The target is a fungal acyl carrier protein.

Target sequence: MFLRPNAILSAASRAAATQRTRVVAPAVFSRMYASLPKEDVQSRVLDVVKSFEKVDAAKVTPDSSFIKDLGLDSLDTVEVVMAIEEEFSVEIPDKEADAIHSIKQAIDYIASREDAQ

Starting binder: MEELVRETDERLERYLRRVEEIRRLPSFDERLNLRIEAFRESIPKLYELYERLRREFSGPAARAYIEAFRRELERSERLMRRIYKIYLERKASQ

Backbone model:
């Protein structure tokens, strides 16, 4: 199932609570406009890729190609990129998502986004 | 709120039309078929969830729930669009 009802209800509940109790934290606002440390991006991207059942975690390195090194096909790669979007709370435009073929490319792209969380 | 609901209704209608268009395409790849059928099977659940959210959540929280629904719908549209591109690429290579 591509829609996630529990994720919708959970995300909305958190958003509603934030809206009612709105807390302005200077560090949070600063972070919205600053790139994540590349080490943080790398660690989190590696973890996302390792979570895929088809992926052999031992083969996952910062330089691994999704298709060539990890044995994923195009459909698997779409799902990996979508999982990365969710992890960092970003929307990757289709053209840029289509250009992400490796973990390194995913790390570099997310590190370039000032709005990545 | 009226604008948010109207925009969400329009996206939902486009999504459902797209799912029906893709479902009618000739099948030649089992994994792609399973993904397309999963989209199709979500249609009644999508309507039920959306109508439930509009009906059961009111006051200050209602906007947040509808916005979360819209964001998840947008995510599903991106996924479907990317899967459809793969379908077209595989069709062109055959």
């Amino acid at each position: 199932m591509f829609l996630r009802p529990n994720a919708i209800l959970s995300a909305a509940s958190r958003a509603a609570a934030t809206q009612r109790t709105r807390v302005v934290a200077p560090a949070v606002f600063s972070r919205m406009y600053a790139s994540l440390p590349k080490e943080d991006v790398q660690s989190r991207v590696l973890d996302v890729v390792k979570s895929f059942e088809k992926v052999d975690a031992a083969k996952v390195t910062p330089d691994s190609s999704f298709i060539k090194d990890l044995g994923l096909d195009s459909l698997d790669t779409v799902e990996v990129v979508m999982a990365i979007e969710e992890e960092f709370s970003v929307e990757i435009p289709d053209k840029e998502a289509d250009a992400i073929h490796s973990i390194k490319q995913a790390i570099d792209y997310i590190a370039s986004r000032e709005d990545a969380q | 709120m009226e604008e948010l609901v109207r925009e969400t209704d329009e996206r939902l209608e486009r999504y459902l039309r797209r799912v029906e268009e893709i479902r009618r395409l000739p099948s030649f790849d089992e994994r792609l078929n399973l993904r397309i059928e999963a989209f199709r099977e979500s249609i009644p659940k999508l309507y039920e969830l959306y109508e439930r959210l509009r009906r059961e959540f009111s006051g200050p929280a209602a906007r947040a729930y509808i916005e979360a629904f819209r964001r998840e719908l947008e995510r599903s549209e991106r996924l479907m669009r990317r899967i459809y591109k793969i379908y077209l690429e595989r069709k062109a290579s055959q």

All structures and effects of sequence changes described here are computed predictions, not measurements.

## Trial 1: R31Y

In the starting binder, our first template, R31 on helix 2 forms salt bridges with target D73 and D76, touches L75 and sits near the like-charged K54. Once R31Y is made, the predicted interaction is weakened. The tyrosine keeps target L75 and hydrogen-bonds to D76, but a neutral ring is probably a poor replacement for a cation between two aspartates.

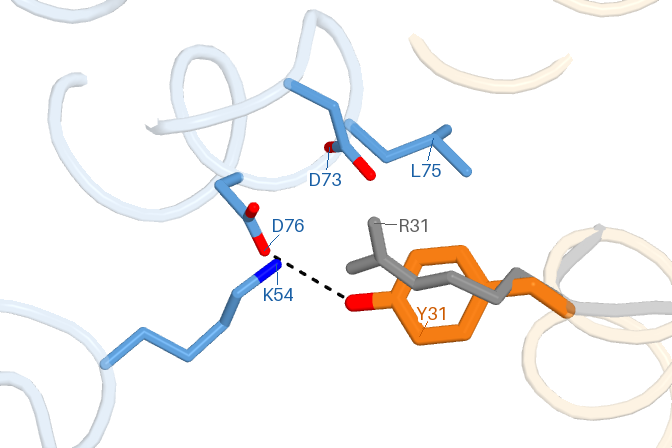
R31Y beside target K54, D73, L75 and D76, with the old side chain gray, the new one orange and target residues blue. These views use one predicted model apiece and draw its polar contacts as dashes; the text follows the consensus of the predictions, so the two can differ.

## Trial 2: S76N and K85L

On helix 3, binder S76 rests against target L3, and binder K85 pairs with target D98. As a result of S76N and K85L, predicted affinity falls sharply. N76 hydrogen-bonds to the backbone of target F2, while L85 finds no lasting partner. The lost salt bridge is a plausible cause, though neither substitution is tested alone.

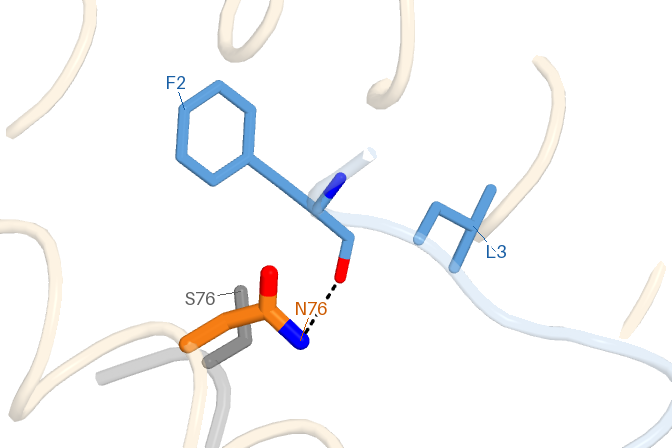
S76N with target F2 and L3.

## Trial 3: L16K and A68E

Binder L16, on helix 1, makes no stable target contact, and A68, on helix 3, touches target A12. It would seem that L16K with A68E leaves predicted affinity higher, and both enter the template. K16 stays off the target, while the longer E68 lies along target I8, A11 and A12. Elsewhere, binder R90 gains a salt bridge to target D73 and binder R35 settles against target E79, as binder F69 and I83 release target I8 and F2, respectively. The new contacts may outweigh those lost, but the credit cannot be divided between the substitutions.

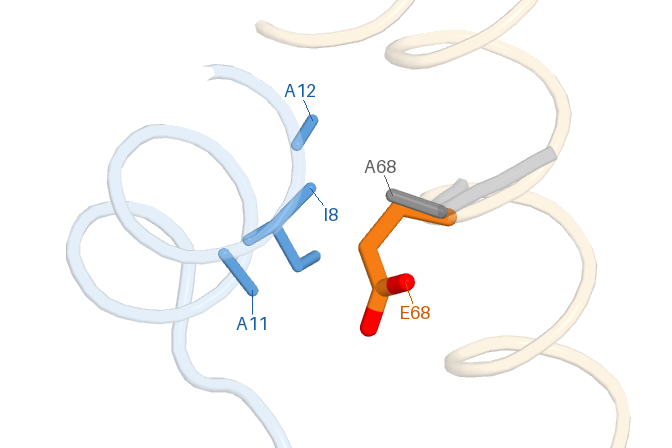
A68E with target I8, A11 and A12.

## Trial 4: A61V and R82N

Binder A61 only grazes target A16. Further along helix 3, R82 lies against target V78 and M82, bridges E85 and D94, and hydrogen-bonds to the I92 backbone. The bottom line on A61V with R82N is much poorer predicted binding. The binder can no longer be placed reliably, so there are no new contacts to read; I suspect the loss of the arginine's network.

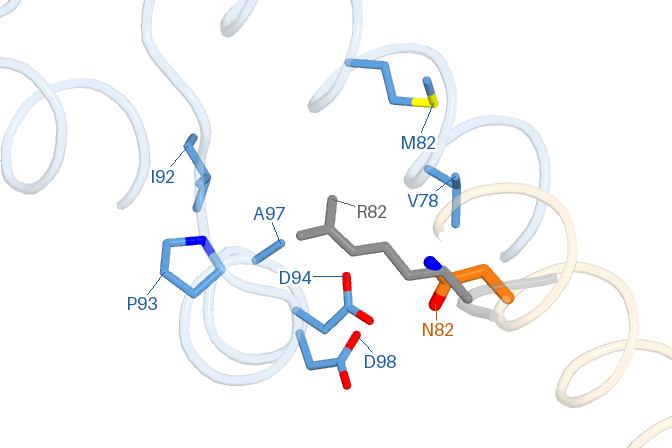
R82N with target V78, M82, I92 and D94.

## Trial 5: R90W

Near the end of helix 3, binder R90 pairs with target D73 and hydrogen-bonds to S74. With R90W, computed affinity goes down. Tryptophan keeps neither interaction, and binder R35, E68 and I86 lose packing with target E79, A12 and V78, respectively. This polar spot seems to need charge more than bulk.

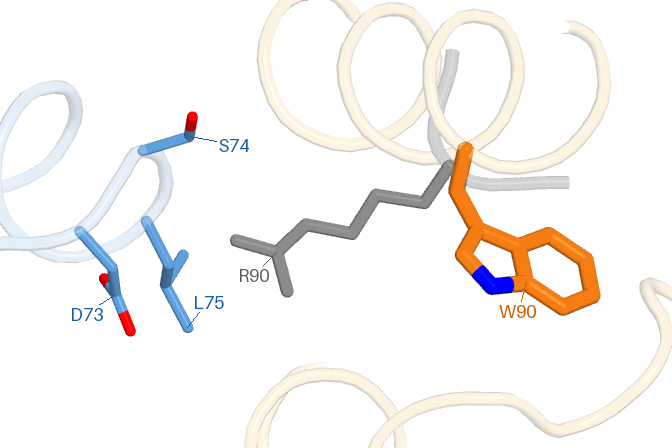
R90W with target D73, S74 and L75.

## Trial 6: F69M and R78E

On helix 3, binder F69 brushes target I8, and binder R78 forms salt bridges with target E85 and E91. Once F69M and R78E are made, the predicted interaction is roughly preserved, and the template stays. M69 has no regular partner, while E78 touches target M82 and faces the like-charged E85. The binder shifts, bringing its R23, R24 and F28 to target E79, E53 and D73, respectively, which may offset the charge reversal.

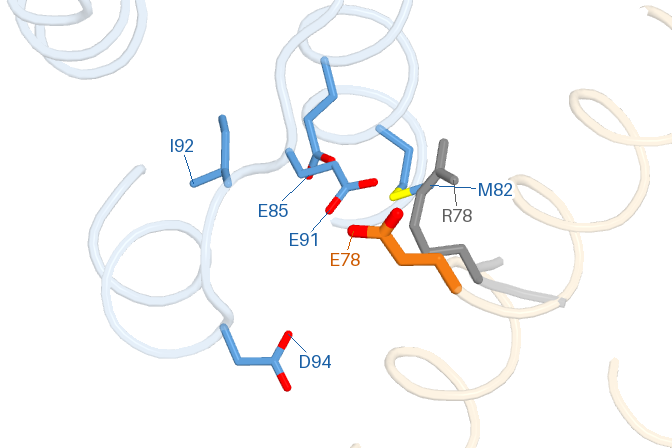
R78E with target M82, E85 and E91.

## Trial 7: R90H

This substitution again replaces the binder arginine that holds target D73 and S74. As a result of R90H, predicted affinity decreases. Histidine, shorter and mostly neutral, holds neither residue. Together with the tryptophan result, this suggests that reach and positive charge matter here in this template.

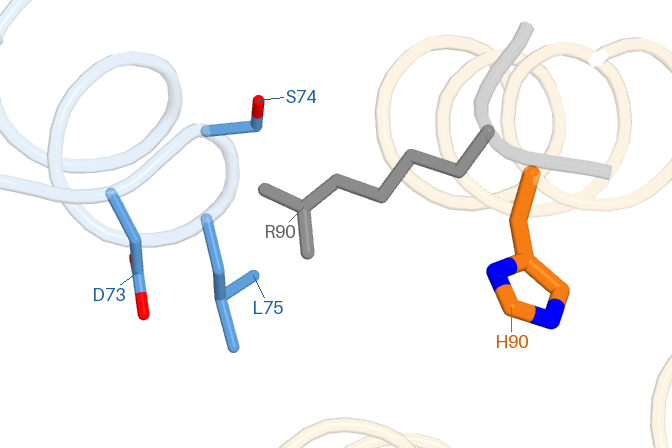
R90H with target D73, S74 and L75.

## Trial 8: R82H

Binder R82, which links target V78, M82, E85, I92 and D94, now changes alone. It would seem that R82H leaves predicted affinity far lower. No reliable binding arrangement emerges, and this time the loss belongs to position 82. Histidine presumably cannot span two carboxylates while also reaching the target backbone.

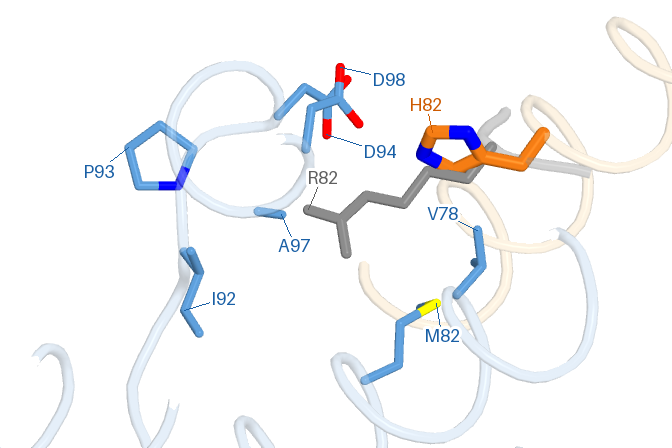
R82H with target V78, M82, I92 and D94.

## Trial 9: R31V and R78K

Binder R31 pairs with target D73 and D76, and binder R78 with target E85 and E91. For R31V with R78K, the verdict is much poorer predicted binding. V31 merely skims target L75, while K78 keeps the bridge to target E85 and touches M82 but loses E91. Binder R35 picks up target D76, apparently without compensating. Trials 1 and 6 make position 31 the likelier cause, though this pair cannot prove it.

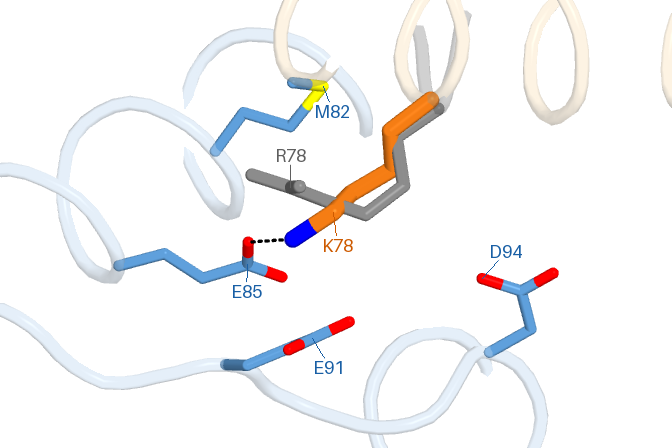
R78K with target M82, E85 and E91.

## Trial 10: R82V and I83F

Binder R82 holds its network around target E85 and D94, and its neighbor I83 touches target L75. With R82V and I83F, computed affinity drops steeply. The complex is too uncertain to assign contacts. Valine offers none of arginine's polar interactions, which fits the other losses at position 82; the phenylalanine's share is unknown.

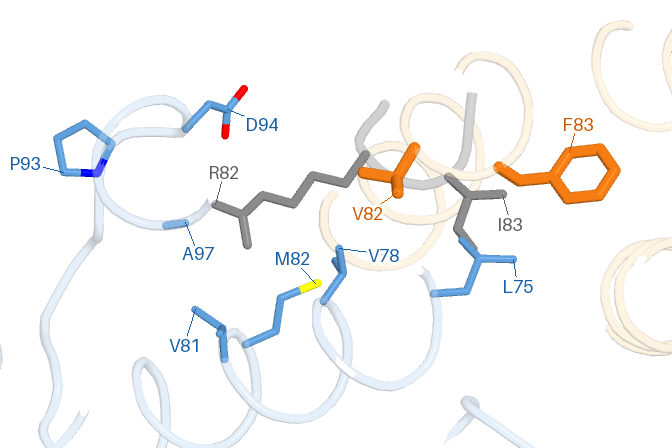
R82V and I83F with target L75, V78, M82 and D94.

## Trial 11: L49R

Binder L49, on helix 2, sits against target P5 and L9. Once L49R is made, the modelled interaction is about as strong as in the template, which is kept. The arginine finds no stable partner, the binder shifts, and its contacts with target F2 and A12 thin out. That so little changes suggests this packing against the target's N-terminal segment is dispensable.

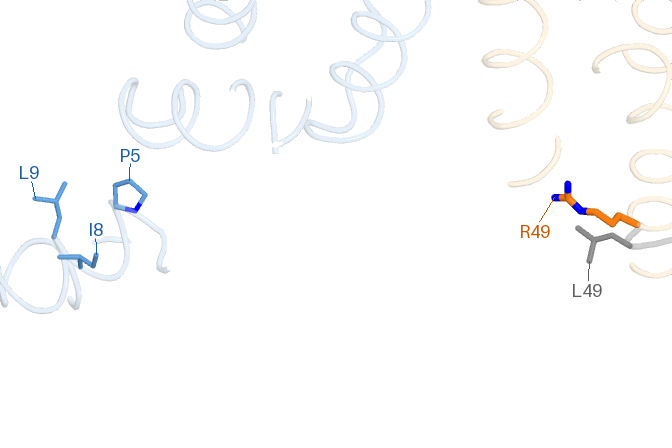
L49R with target P5, I8 and L9.

## Trial 12: E77R

Binder E77, on helix 3, has no persistent contact with the target. As a result of E77R, predicted affinity increases, and the substitution joins the template. R77 does not engage the target either, but the binder repositions: its R23 pairs with target E79 and its F28 meets target D73, while its R31, R35 and A38 lose packing with target L75, E79 and F2, respectively. A more positive binder may suit this acidic surface, although no direct contact at position 77 explains the gain.

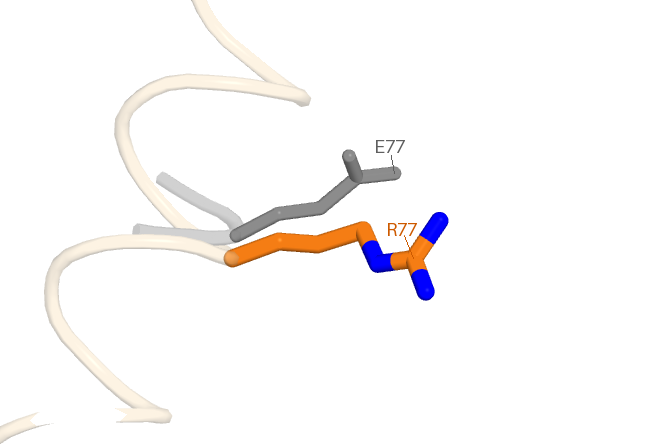
E77R, with no target residue near enough to draw.

## Trial 13: D9E

Binder D9, on helix 1, has no regular target partner. It would seem that D9E leaves predicted affinity about where it was, so it is not carried forward. The binder shifts, but E9 remains unengaged, and keeping the same charge at such a site probably changes little.

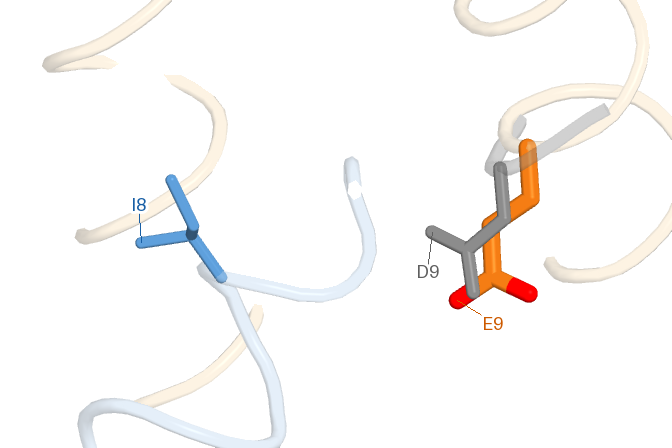
D9E with target I8.

## Trial 14: E51L and E68A

In the current template, neither binder E51, on helix 2, nor E68 holds the target. The bottom line on E51L with E68A is essentially unaffected predicted binding, and neither is kept. The binder moves, with both new residues still free of the target. Whatever E68 contributed in trial 3, it appears unnecessary now.

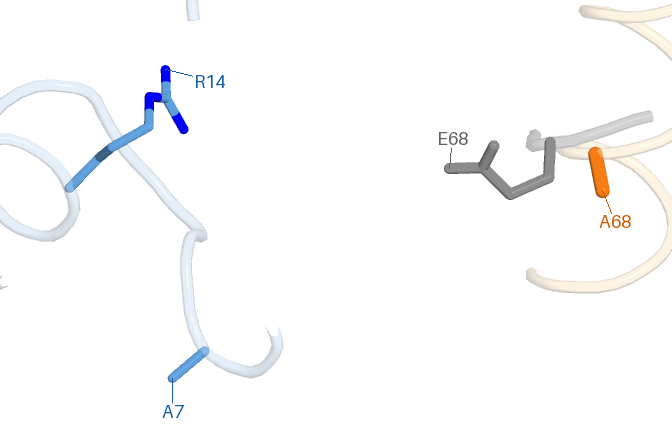
E68A with target A7 and R14.

## Trial 15: R31Y

Binder R31 still bridges target D73 and D76, close to K54. With R31Y on this template, computed affinity is sharply down. The tyrosine contacts only target L75, and as the binder shifts its R23 loses target E79. Every replacement of R31 has accompanied a predicted loss, which argues that its salt bridges outweigh any repulsion from target K54.

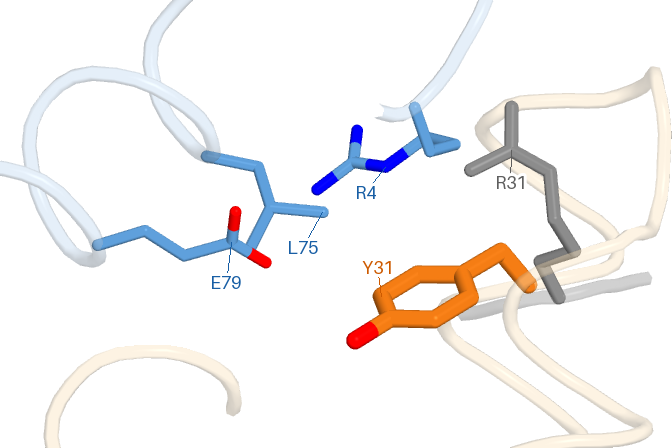
R31Y with target R4, L75 and E79, the old binder superimposed on the new pose.

## Trial 16: Y65A and E68Q

Binder Y65 and E68, both on helix 3, lack lasting target contacts in the template. Once Y65A and E68Q are made, the predicted interaction is largely preserved, and the template stands. A65 touches target I8 in a shifted arrangement, while Q68 stays free. Neither the ring nor the charge seems to be needed.

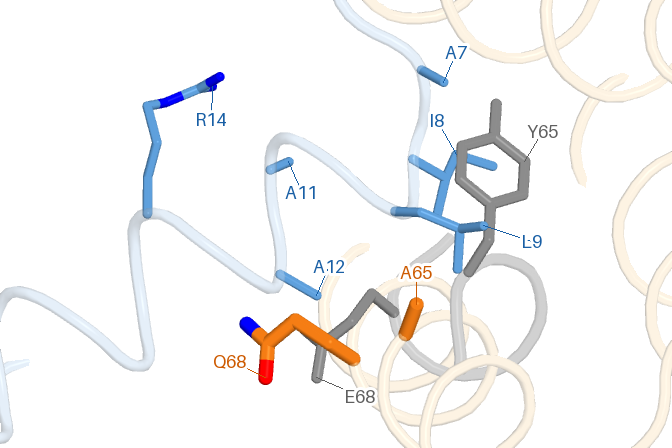
Y65A and E68Q with target I8, L9, A11 and A12.

## Trial 17: Y65W

The same unengaged binder tyrosine is now enlarged. As a result of Y65W, predicted affinity holds about level, leaving the template unchanged. The binder shifts and W65 lies against target I8 and L9. With small and large side chains both tolerated, this position probably bears little load.

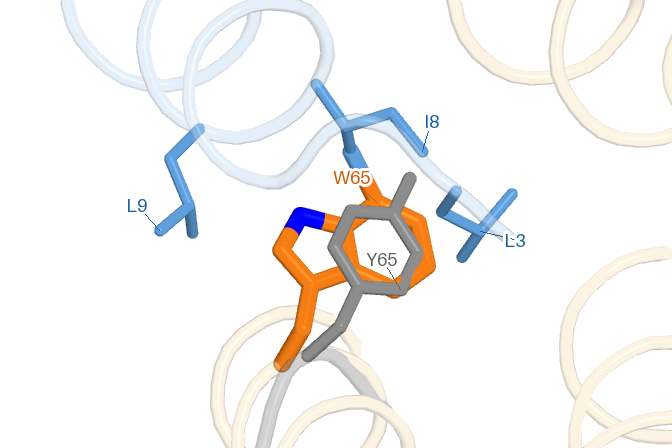
Y65W with target L3, I8 and L9, the old binder superimposed on the new pose.

## Trial 18: R75W

Binder R75, on helix 3, leans on target M82 and pairs with E86. It would seem that R75W leaves expected affinity much the same, and it is not adopted. After a shift, the tryptophan covers both target residues, so its packing may make up for the lost salt bridge.

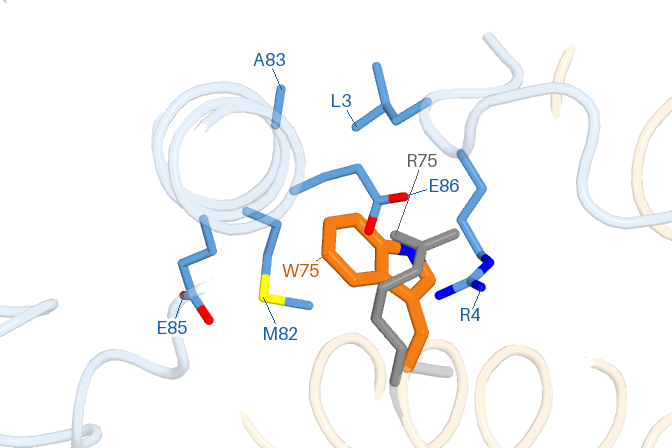
R75W with target M82, A83, E85 and E86.

## Trial 19: E72L

Binder E72, on helix 3, makes no consistent target contact in the template. The verdict on E72L is about unchanged predicted binding, so the template stays. The binder shifts and L72 reaches target L3 and I8. Again, hydrophobic contact with the N-terminal segment seems to add little.

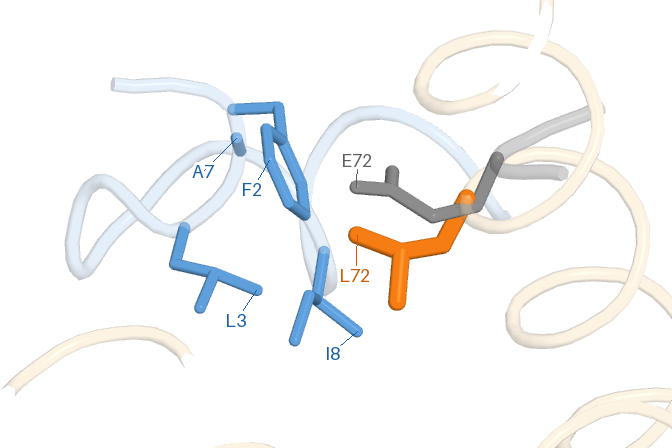
E72L with target F2, L3, A7 and I8.

## What the target wants

The best design is that of trial 12, carrying L16K, A68E and E77R. It has a confidently modelled interface and is predicted to bind far better than the start.

Final binder: MEELVRETDERLERYKRRVEEIRRLPSFDERLNLRIEAFRESIPKLYELYERLRREFSGPAARAYIEEFRRELERSRRLMRRIYKIYLERKASQ

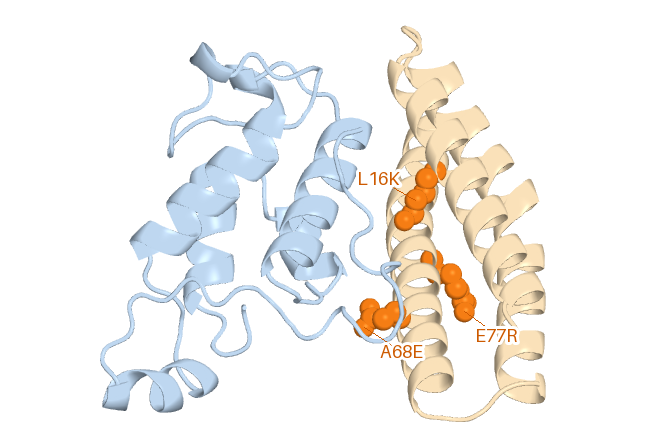
The final complex, with the target pale blue, the binder pale orange and the side chains from L16K, A68E and E77R as orange spheres.

The predictions favor a positively charged binder face that meets the acidic residues around target L75, V78 and M82. Two binder arginines matter most clearly: R82, which joins target E85, D94 and the I92 backbone while lying across V78 and M82, and R31, which bridges target D73 and D76. Binder R23, R24, R35, R78, R81 and K85 add further salt bridges, and binder F28, L79, I83 and I86 supply hydrophobic side chains over target D73 to L75 and M82, though none of these is tested alone. Binder position 75 accepts arginine or tryptophan. Arginine is also favored at binder position 77, without direct contact, and at 90 in the earlier template, although R90 is not among the final contacts.

The predictions disfavor trading binder R31 or R82 for shorter, neutral or aromatic side chains, and they suggest caution with K85. On the final template, they show no clear reward for adding hydrophobic bulk against the target's N-terminal segment.